# Nanobody substitutions against a Hyphomicrobiales PH domain-containing protein

Target, a PH domain-containing protein from Hyphomicrobiales: MASIQEAPSKLVLKAGSTTLTFDKDSGKAILQQKMLLWNKKPVEFPLSEIDDIAVKSDVDGMSGAPIHHSVMHRRNGEITVLTTEEAKDAAETVKKLRGFVGLQS

Starting nanobody, numbered sequentially along the chain: QVQLVETGGGLVQAGGSLRLSCAASGSTSSLFLMGWFRQAPGKEREFVATIQLVRLKTYYADSVKGRFTISRDNGKNMVYLQMHSLKPEDTAIYYCAASTRPRSTNLEDYDYWGQGTQVTVSS

Backbone model:
Amino acid sequence: MASIQEAPSKLVLKAGSTTLTFDKDSGKAILQQKMLLWNKKPVEFPLSEIDDIAVKSDVDGMSGAPIHHSVMHRRNGEITVLTTEEAKDAAETVKKLRGFVGLQS
Amino acid sequence: QVQLVETGGGLVQAGGSLRLSCAASGSTSSLFLMGWFRQAPGKEREFVATIQLVRLKTYYADSVKGRFTISRDNGKNMVYLQMHSLKPEDTAIYYCAASTRPRSTNLEDYDYWGQGTQVTVSS
């Protein structure tokens, strides 16, 4: 479902209608989300705002199925970049994003 | 692969200020940390300050907190150490260092080193 293209200074994640770009040369992240009838304006923020990237697990209120989110935690709030029923997919996305921005654990 | 060049050292009176610069060149996209260590005569090299190059988080030795500030130029491989309220015990050779690890204050985790620049603080 999600795809990540990675180069030495740039990472692009595509997941559903979400595109997330990390660019080490500019020091910025760009988040773009498309709605059915209109596009949200891209959100640009410094990579330095990212405090953590982690999996958040929950239960879908409509279906009752387990659901997993890949979440960026910033000083100014969190951004969900992937939602999936597959825990492995959420975890792999988190691992790749963390490695790219220098969050090791 | 990565070369580090320090500038800005010199002689200063106690209470004075200096700014050290470190330029990184070569294959720098793999670097996650740059920072400063120092070595006084007859002593072991000790951690001073480090900055993560992507997320810009900073770490300081207790002995320099509040007096020294590490920073980075956006989009450039330049790191600075701004030193204020200098004391004679700050006298040392200051080394720029860089690492491919995202977090460390341990000397052994830094892969690249500059030649050092002398800072001398007279009383």

All structures and binding outcomes here were computed, and none was measured.

## 1. F32Q and R55V

In the starting nanobody, Phe32 of CDR1 lay against the target's Phe100 and Gly102, and Arg55 of CDR2 against its Val101 and Leu103. With both replaced, the variant was less likely to bind, by the model. It had no reliable pose. A polar glutamine and a short valine may have covered this nonpolar patch poorly, but their effects could not be separated.

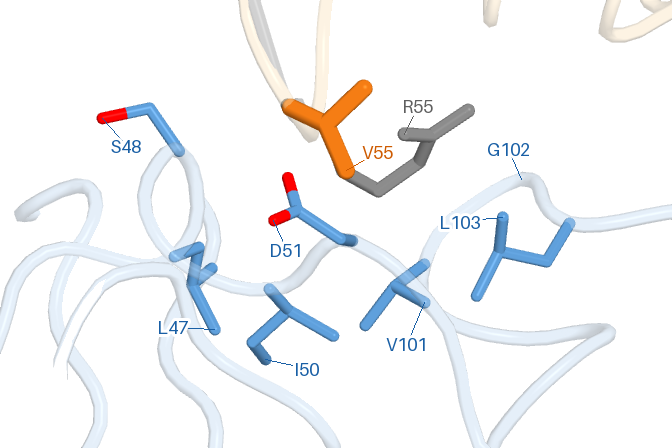
R55V overlaid on the parent's pose near target Val101 and Leu103, with the old side chain gray, the new one orange and target residues blue. Each close-up shows one of several predicted models, with close polar atoms joined by dashes; some don't hold up in repeat predictions, and the text doesn't count them.

## 2. F32W

This variant enlarged the binder ring that touched target Phe100 and Gly102. The substitution was predicted to be deleterious, and the nanobody could not be placed with confidence. Tryptophan may have been too bulky to lie so close to the target's backbone.

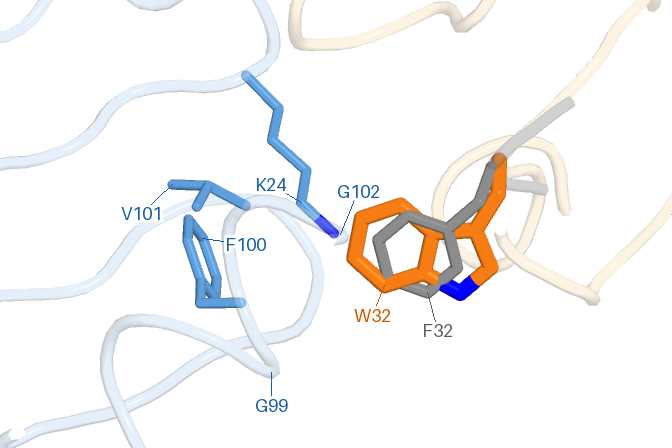
F32W beside target Phe100, Val101 and Gly102.

## 3. S29Y

Binder Ser29, in CDR1, touched only the target's Pro8. Tyrosine here was computed to be strongly favorable, and the variant became the parent.

Tyr29 packed against target Pro8, Ser9 and Asp25, hydrogen-bonded to Asp25, and made a backbone hydrogen bond with Lys24. Tyrosine offers a broad ring to rest against proline and a hydroxyl that can donate to a carboxylate, which probably let it engage both target loops at once.

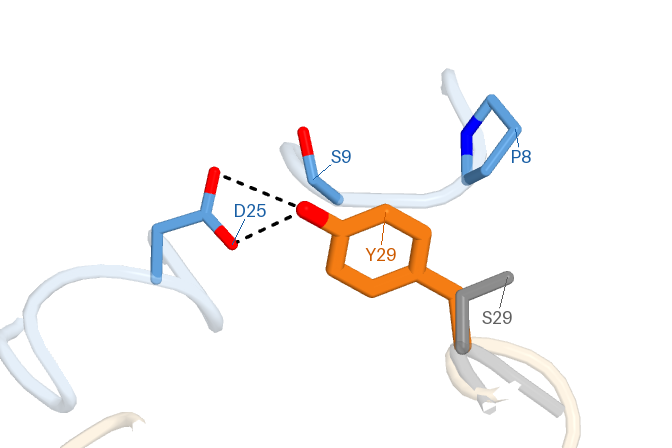
S29Y with target Pro8, Ser9 and Asp25.

## 4. F32L and R55L

In the new parent, Phe32 touched target Gly102, while Arg55 packed on target Val101 and Leu103 and hydrogen-bonded to the backbone of Ile50. The double substitution was predicted to be beneficial, and both leucines were carried forward.

Leu32 still met Gly102, and Leu55 kept both packing partners without the hydrogen bond. Leucine may have suited those nonpolar neighbors better than arginine, whose charge is costly to shield from water, though either substitution could have supplied the gain.

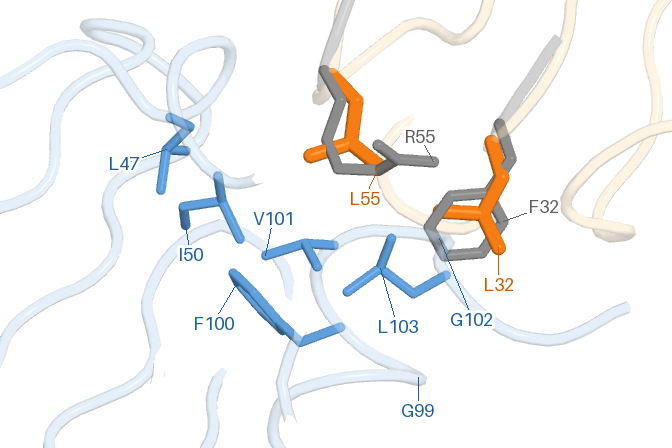
R55L and F32L near target Ile50, Val101, Gly102 and Leu103.

## 5. V54Q

Binder Val54, in CDR2, sat against the target's Lys24, Leu47 and Val101. By the model, glutamine made the nanobody far less likely to bind. No dependable pose emerged. Leucine, valine and the stem of a lysine form a greasy surface, where an amide would probably lose water without finding replacement partners.

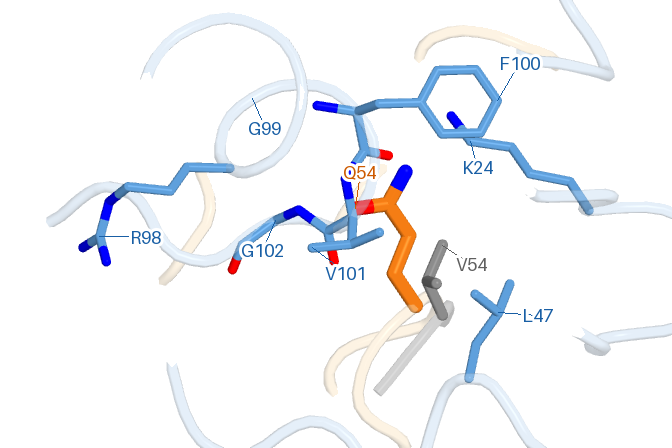
V54Q overlaid on the parent's pose near target Lys24, Leu47 and Val101.

## 6. L56I and P102D

Binder Leu56 rested on target Ser48, and the CDR3 residue Pro102 lay against target Gly102 and Gln104. This pair of substitutions was computed to be highly unfavorable, leaving the binding mode uncertain. Aspartate added charge and removed proline's backbone restraint, while isoleucine moved a branch closer to the main chain. Either could have disturbed the fit.

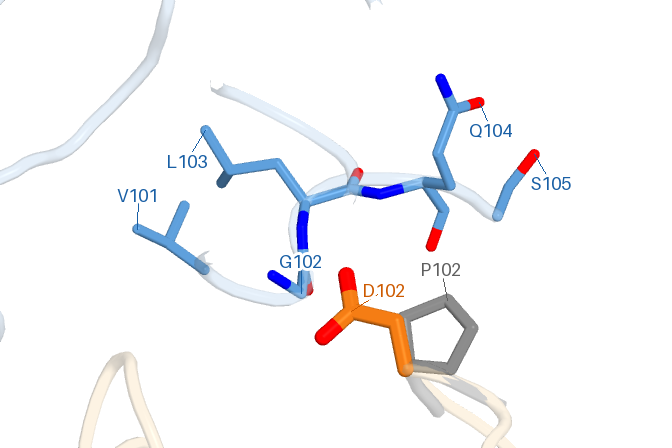
P102D overlaid on the parent's pose near target Gly102, Leu103 and Gln104.

## 7. Y29L and L55N

Binder Tyr29 bridged the target loops carrying Pro8 and Asp25, and Leu55 covered target Val101 and Leu103. Replacing both was predicted to be severely deleterious. The model found no convincing complex. Plausibly two sites suffered, since leucine has no side-chain hydrogen-bond donor and asparagine is a poor match for nonpolar neighbors.

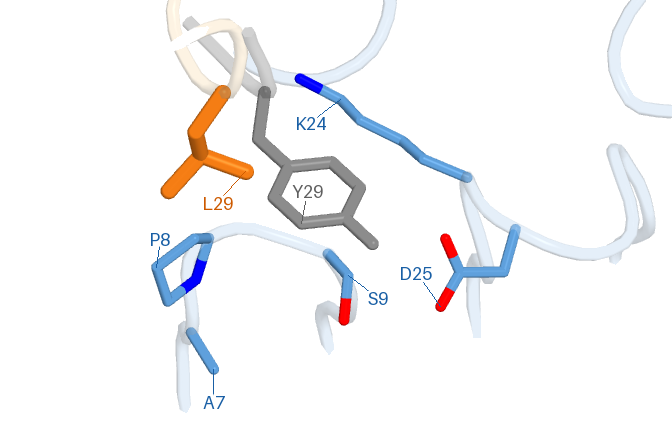
Y29L overlaid on the parent's pose near target Pro8, Ser9, Lys24 and Asp25.

## 8. V54Y and R103K

Binder Val54 touched target Lys24, Leu47 and Val101, whereas binder Arg103, in CDR3, had no consistent target contact. The variant was more likely to bind, by the model, and became the parent with both substitutions.

Tyr54 packed on Lys24 and Leu47, no longer touched Val101, and formed a backbone-to-backbone hydrogen bond with target Ser48. Binder Tyr29 also gained packing against Lys24. Since the new Lys103 likewise made no steady contact, the tyrosine seemed the likelier cause, perhaps by laying its ring along the target lysine's stem. Neither substitution was tested alone.

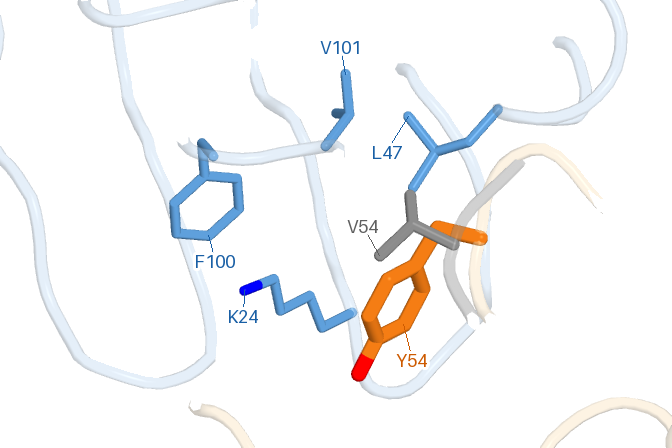
V54Y with target Lys24, Leu47 and Val101.

## 9. L56H and P102H

Histidine replaced both binder Leu56, which touched target Ser48, and binder Pro102, which touched target Gly102 and Gln104. The result was computed to be unfavorable, so the parent stayed. Both histidines kept the same partners, and the contacts therefore did not explain the loss.

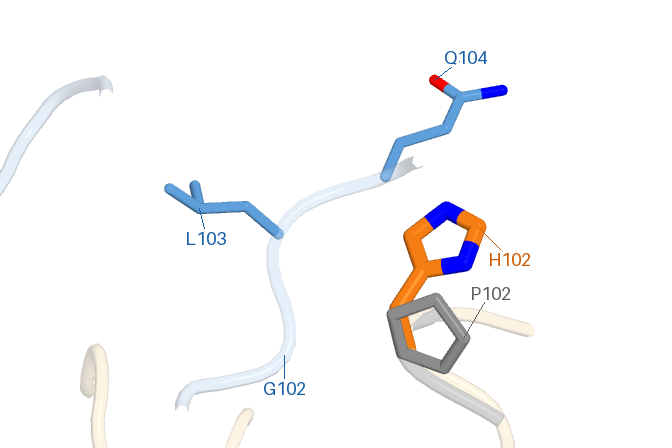
P102H beside target Gly102, Leu103 and Gln104.

## 10. L56P

Here the Ser48-contacting Leu56 of the binder was changed alone. The prediction was a strongly deleterious effect.

Pro56 still touched target Ser48, and binder Leu55 even added a contact with target Gly102, so no lost partner accounted for the drop. Proline restricts the backbone and lacks an amide hydrogen, which may have strained CDR2.

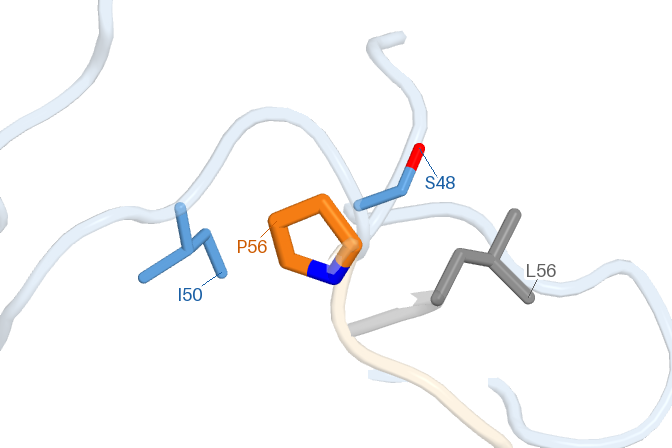
L56P near target Ser48 and Ile50.

## 11. Y29S and L55R

These substitutions restored two starting residues. Binder Tyr29 had packed on target Pro8, Ser9, Lys24 and Asp25, and Leu55 on target Val101 and Leu103. By the model, the variant was much less likely to bind.

Ser29 retained Pro8, Ser9 and the backbone hydrogen bond with Lys24, and added a hydrogen bond to the Pro8 backbone, but lost Asp25 and the packing on Lys24. Arg55 hydrogen-bonded to the backbones of target Ile50 and Asp51 and kept Leu103, but lost Val101. The new polar contacts apparently did not repay what was given up.

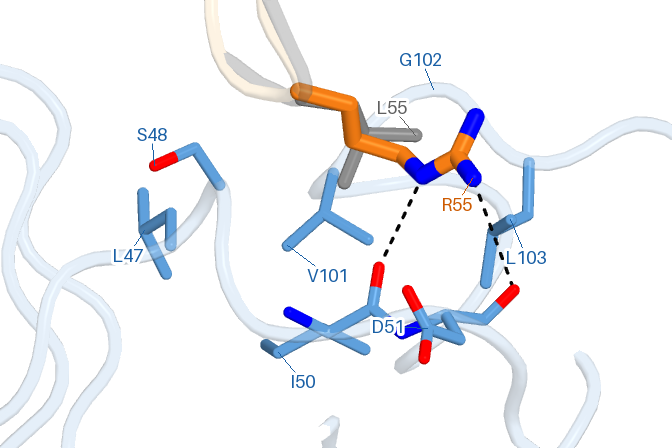
L55R with target Ile50, Asp51, Val101 and Leu103.

## 12. Y29V

This variant changed only binder Tyr29, removing the ring that spanned target Pro8, Ser9, Lys24 and Asp25. Valine was computed to be very unfavorable.

Only the Pro8 packing and the backbone hydrogen bond with Lys24 remained. Hydrophobicity alone was apparently insufficient in a side chain too short to reach Asp25 and unable to bond with it.

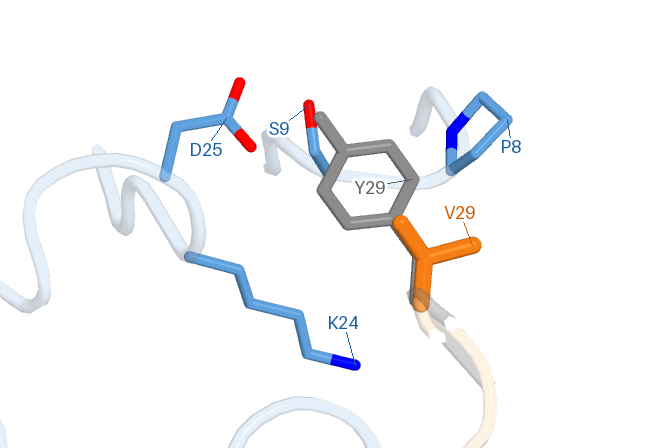
Y29V with target Pro8, Ser9, Lys24 and Asp25.

## 13. Y54E

Binder Tyr54 lay against target Lys24 and Leu47, with its backbone bonded to that of Ser48. Glutamate was predicted to be strongly deleterious, and no trustworthy pose was obtained. Although a nearby lysine might suggest a salt bridge, the earlier V54Q result also pointed to a site that preferred nonpolar surface.

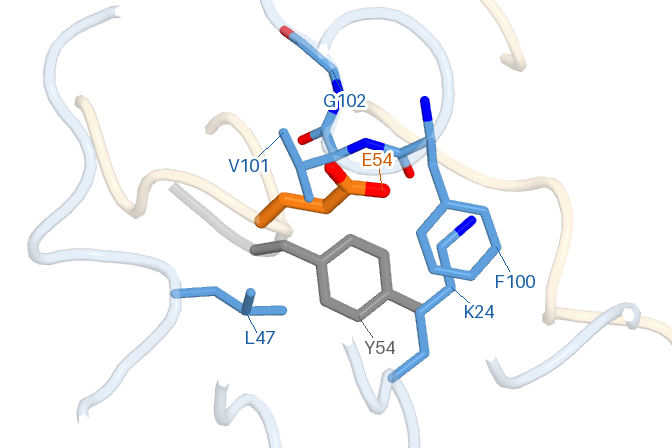
Y54E overlaid on the parent's pose near target Lys24, Leu47 and Val101.

## 14. Y54N and P102N

Asparagine replaced binder Tyr54, which covered target Lys24 and Leu47, and binder Pro102, which met target Gly102 and Gln104. The model rated this variant far less likely to bind and could not position it reliably. That agreed with the other polar substitutions at 54, though losing the proline may also have contributed.

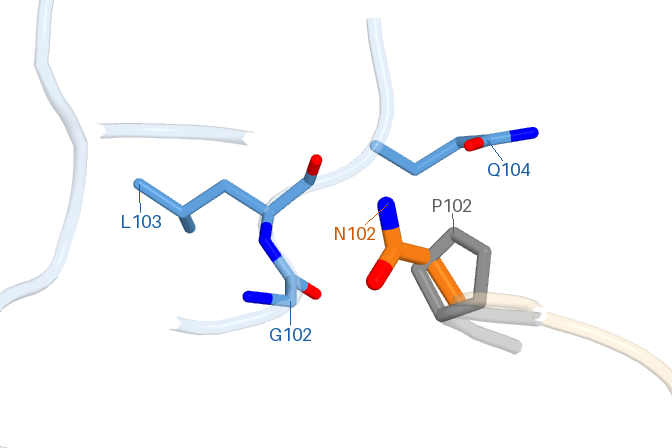
P102N overlaid on the parent's pose near target Gly102, Leu103 and Gln104.

## 15. Y29N

An amide took the place of binder Tyr29, the hydrogen-bond partner of target Asp25. This was computed to be unfavorable.

Asn29 kept target Pro8, Ser9 and the backbone hydrogen bond with Lys24, but lost Asp25 and the Lys24 packing. Asparagine can donate hydrogen bonds, but it probably lacked the reach to do so here.

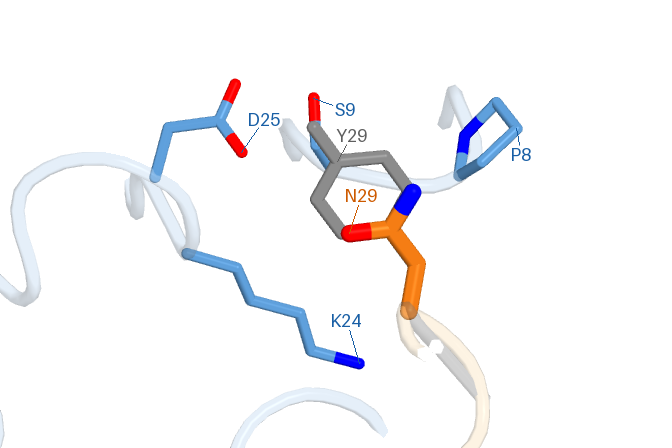
Y29N with target Pro8, Ser9, Lys24 and Asp25.

## 16. Y29H and Y54Q

Both binder tyrosines packed on target Lys24, with Tyr29 also reaching Pro8, Ser9 and Asp25, and Tyr54 reaching Leu47. Exchanging them was predicted to be highly deleterious, and the pose was unresolved. Glutamine at 54 had already fared badly alone, so this variant said little about histidine at 29.

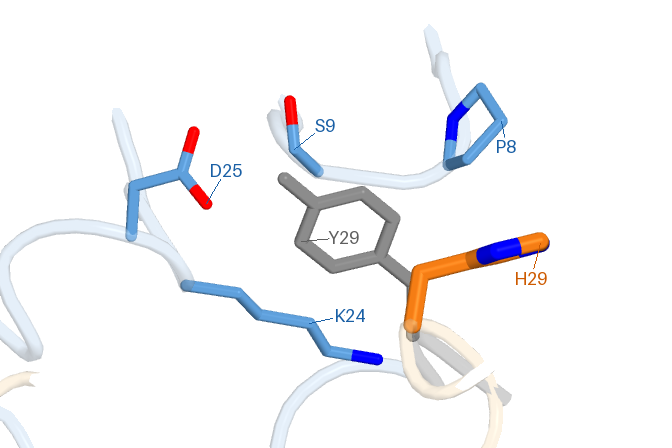
Y29H overlaid on the parent's pose near target Pro8, Ser9, Lys24 and Asp25.

## 17. Y29E

This substitution put a negative charge where binder Tyr29 had touched target Pro8, Ser9, Lys24 and Asp25. The variant was less likely to bind, by the model.

Glu29 kept just Pro8 and the backbone hydrogen bond with Lys24, forming no salt bridge. A carboxylate would be a poor partner for Asp25. Valine kept the same contacts yet fared worse, a difference the contacts did not explain.

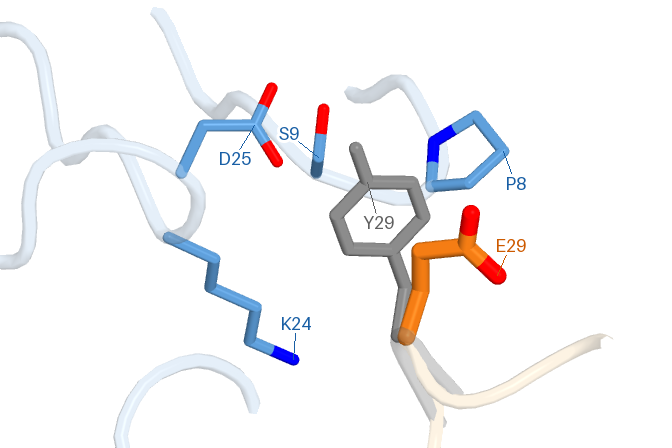
Y29E with target Pro8, Ser9, Lys24 and Asp25.

## 18. Y29R and L55P

Arginine replaced binder Tyr29, beside target Pro8 and Asp25, and proline replaced binder Leu55, on target Val101 and Leu103. The combination was computed to be strongly unfavorable. Without a credible pose, any pairing of arginine with Asp25 could not be judged, and proline may have distorted CDR2 on its own.

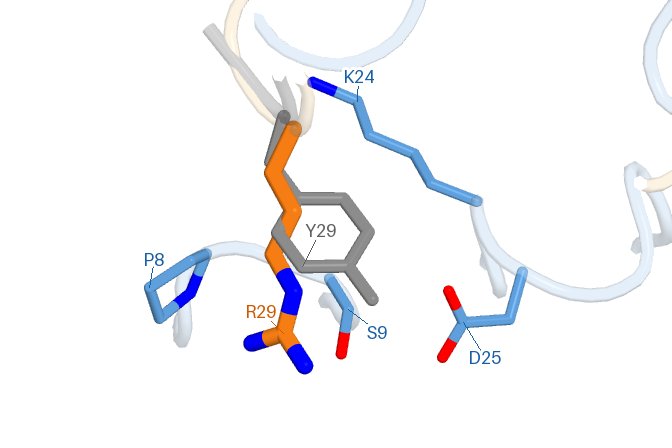
Y29R overlaid on the parent's pose near target Pro8, Ser9, Lys24 and Asp25.

## The best design and what the predictions favored

Variant 8 was the best overall, carrying S29Y, F32L, V54Y, R55L and R103K. It had a confidently modelled interface and was predicted to be far more likely to bind than the starting nanobody.

Its sequence: QVQLVETGGGLVQAGGSLRLSCAASGSTYSLLLMGWFRQAPGKEREFVATIQLYLLKTYYADSVKGRFTISRDNGKNMVYLQMHSLKPEDTAIYYCAASTRPKSTNLEDYDYWGQGTQVTVSS

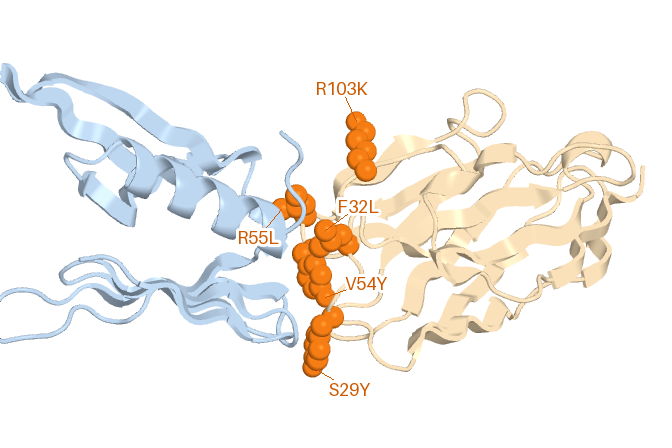
The final complex, with the target pale blue, the binder pale orange and side chains that differ from the start as orange spheres.

The predictions most clearly favored tyrosine at binder position 29, with a ring spanning target Pro8, Ser9 and Lys24 and the reach to hydrogen-bond with Asp25. At 54 they favored a largely nonpolar side chain against target Lys24 and Leu47, with tyrosine in the best design. Leucine suited 55, over target Val101 and Leu103, and 32, against target Gly102, although the two were introduced together.

Binder Leu56 on target Ser48 and binder Pro102 on target Gly102 and Gln104 were best left alone among the variants tried. Binder Lys57 kept a salt bridge with target Asp51, despite the like charge of target Arg75 nearby, but its value was never tested.

The predictions argued against small or acidic residues at 29, amides or acids at 54, tryptophan at 32 and proline at 56. Overall, they favored well-fitted packing across the target's loops and its Leu47 and Val101 patch, supported by a few well-placed hydrogen bonds.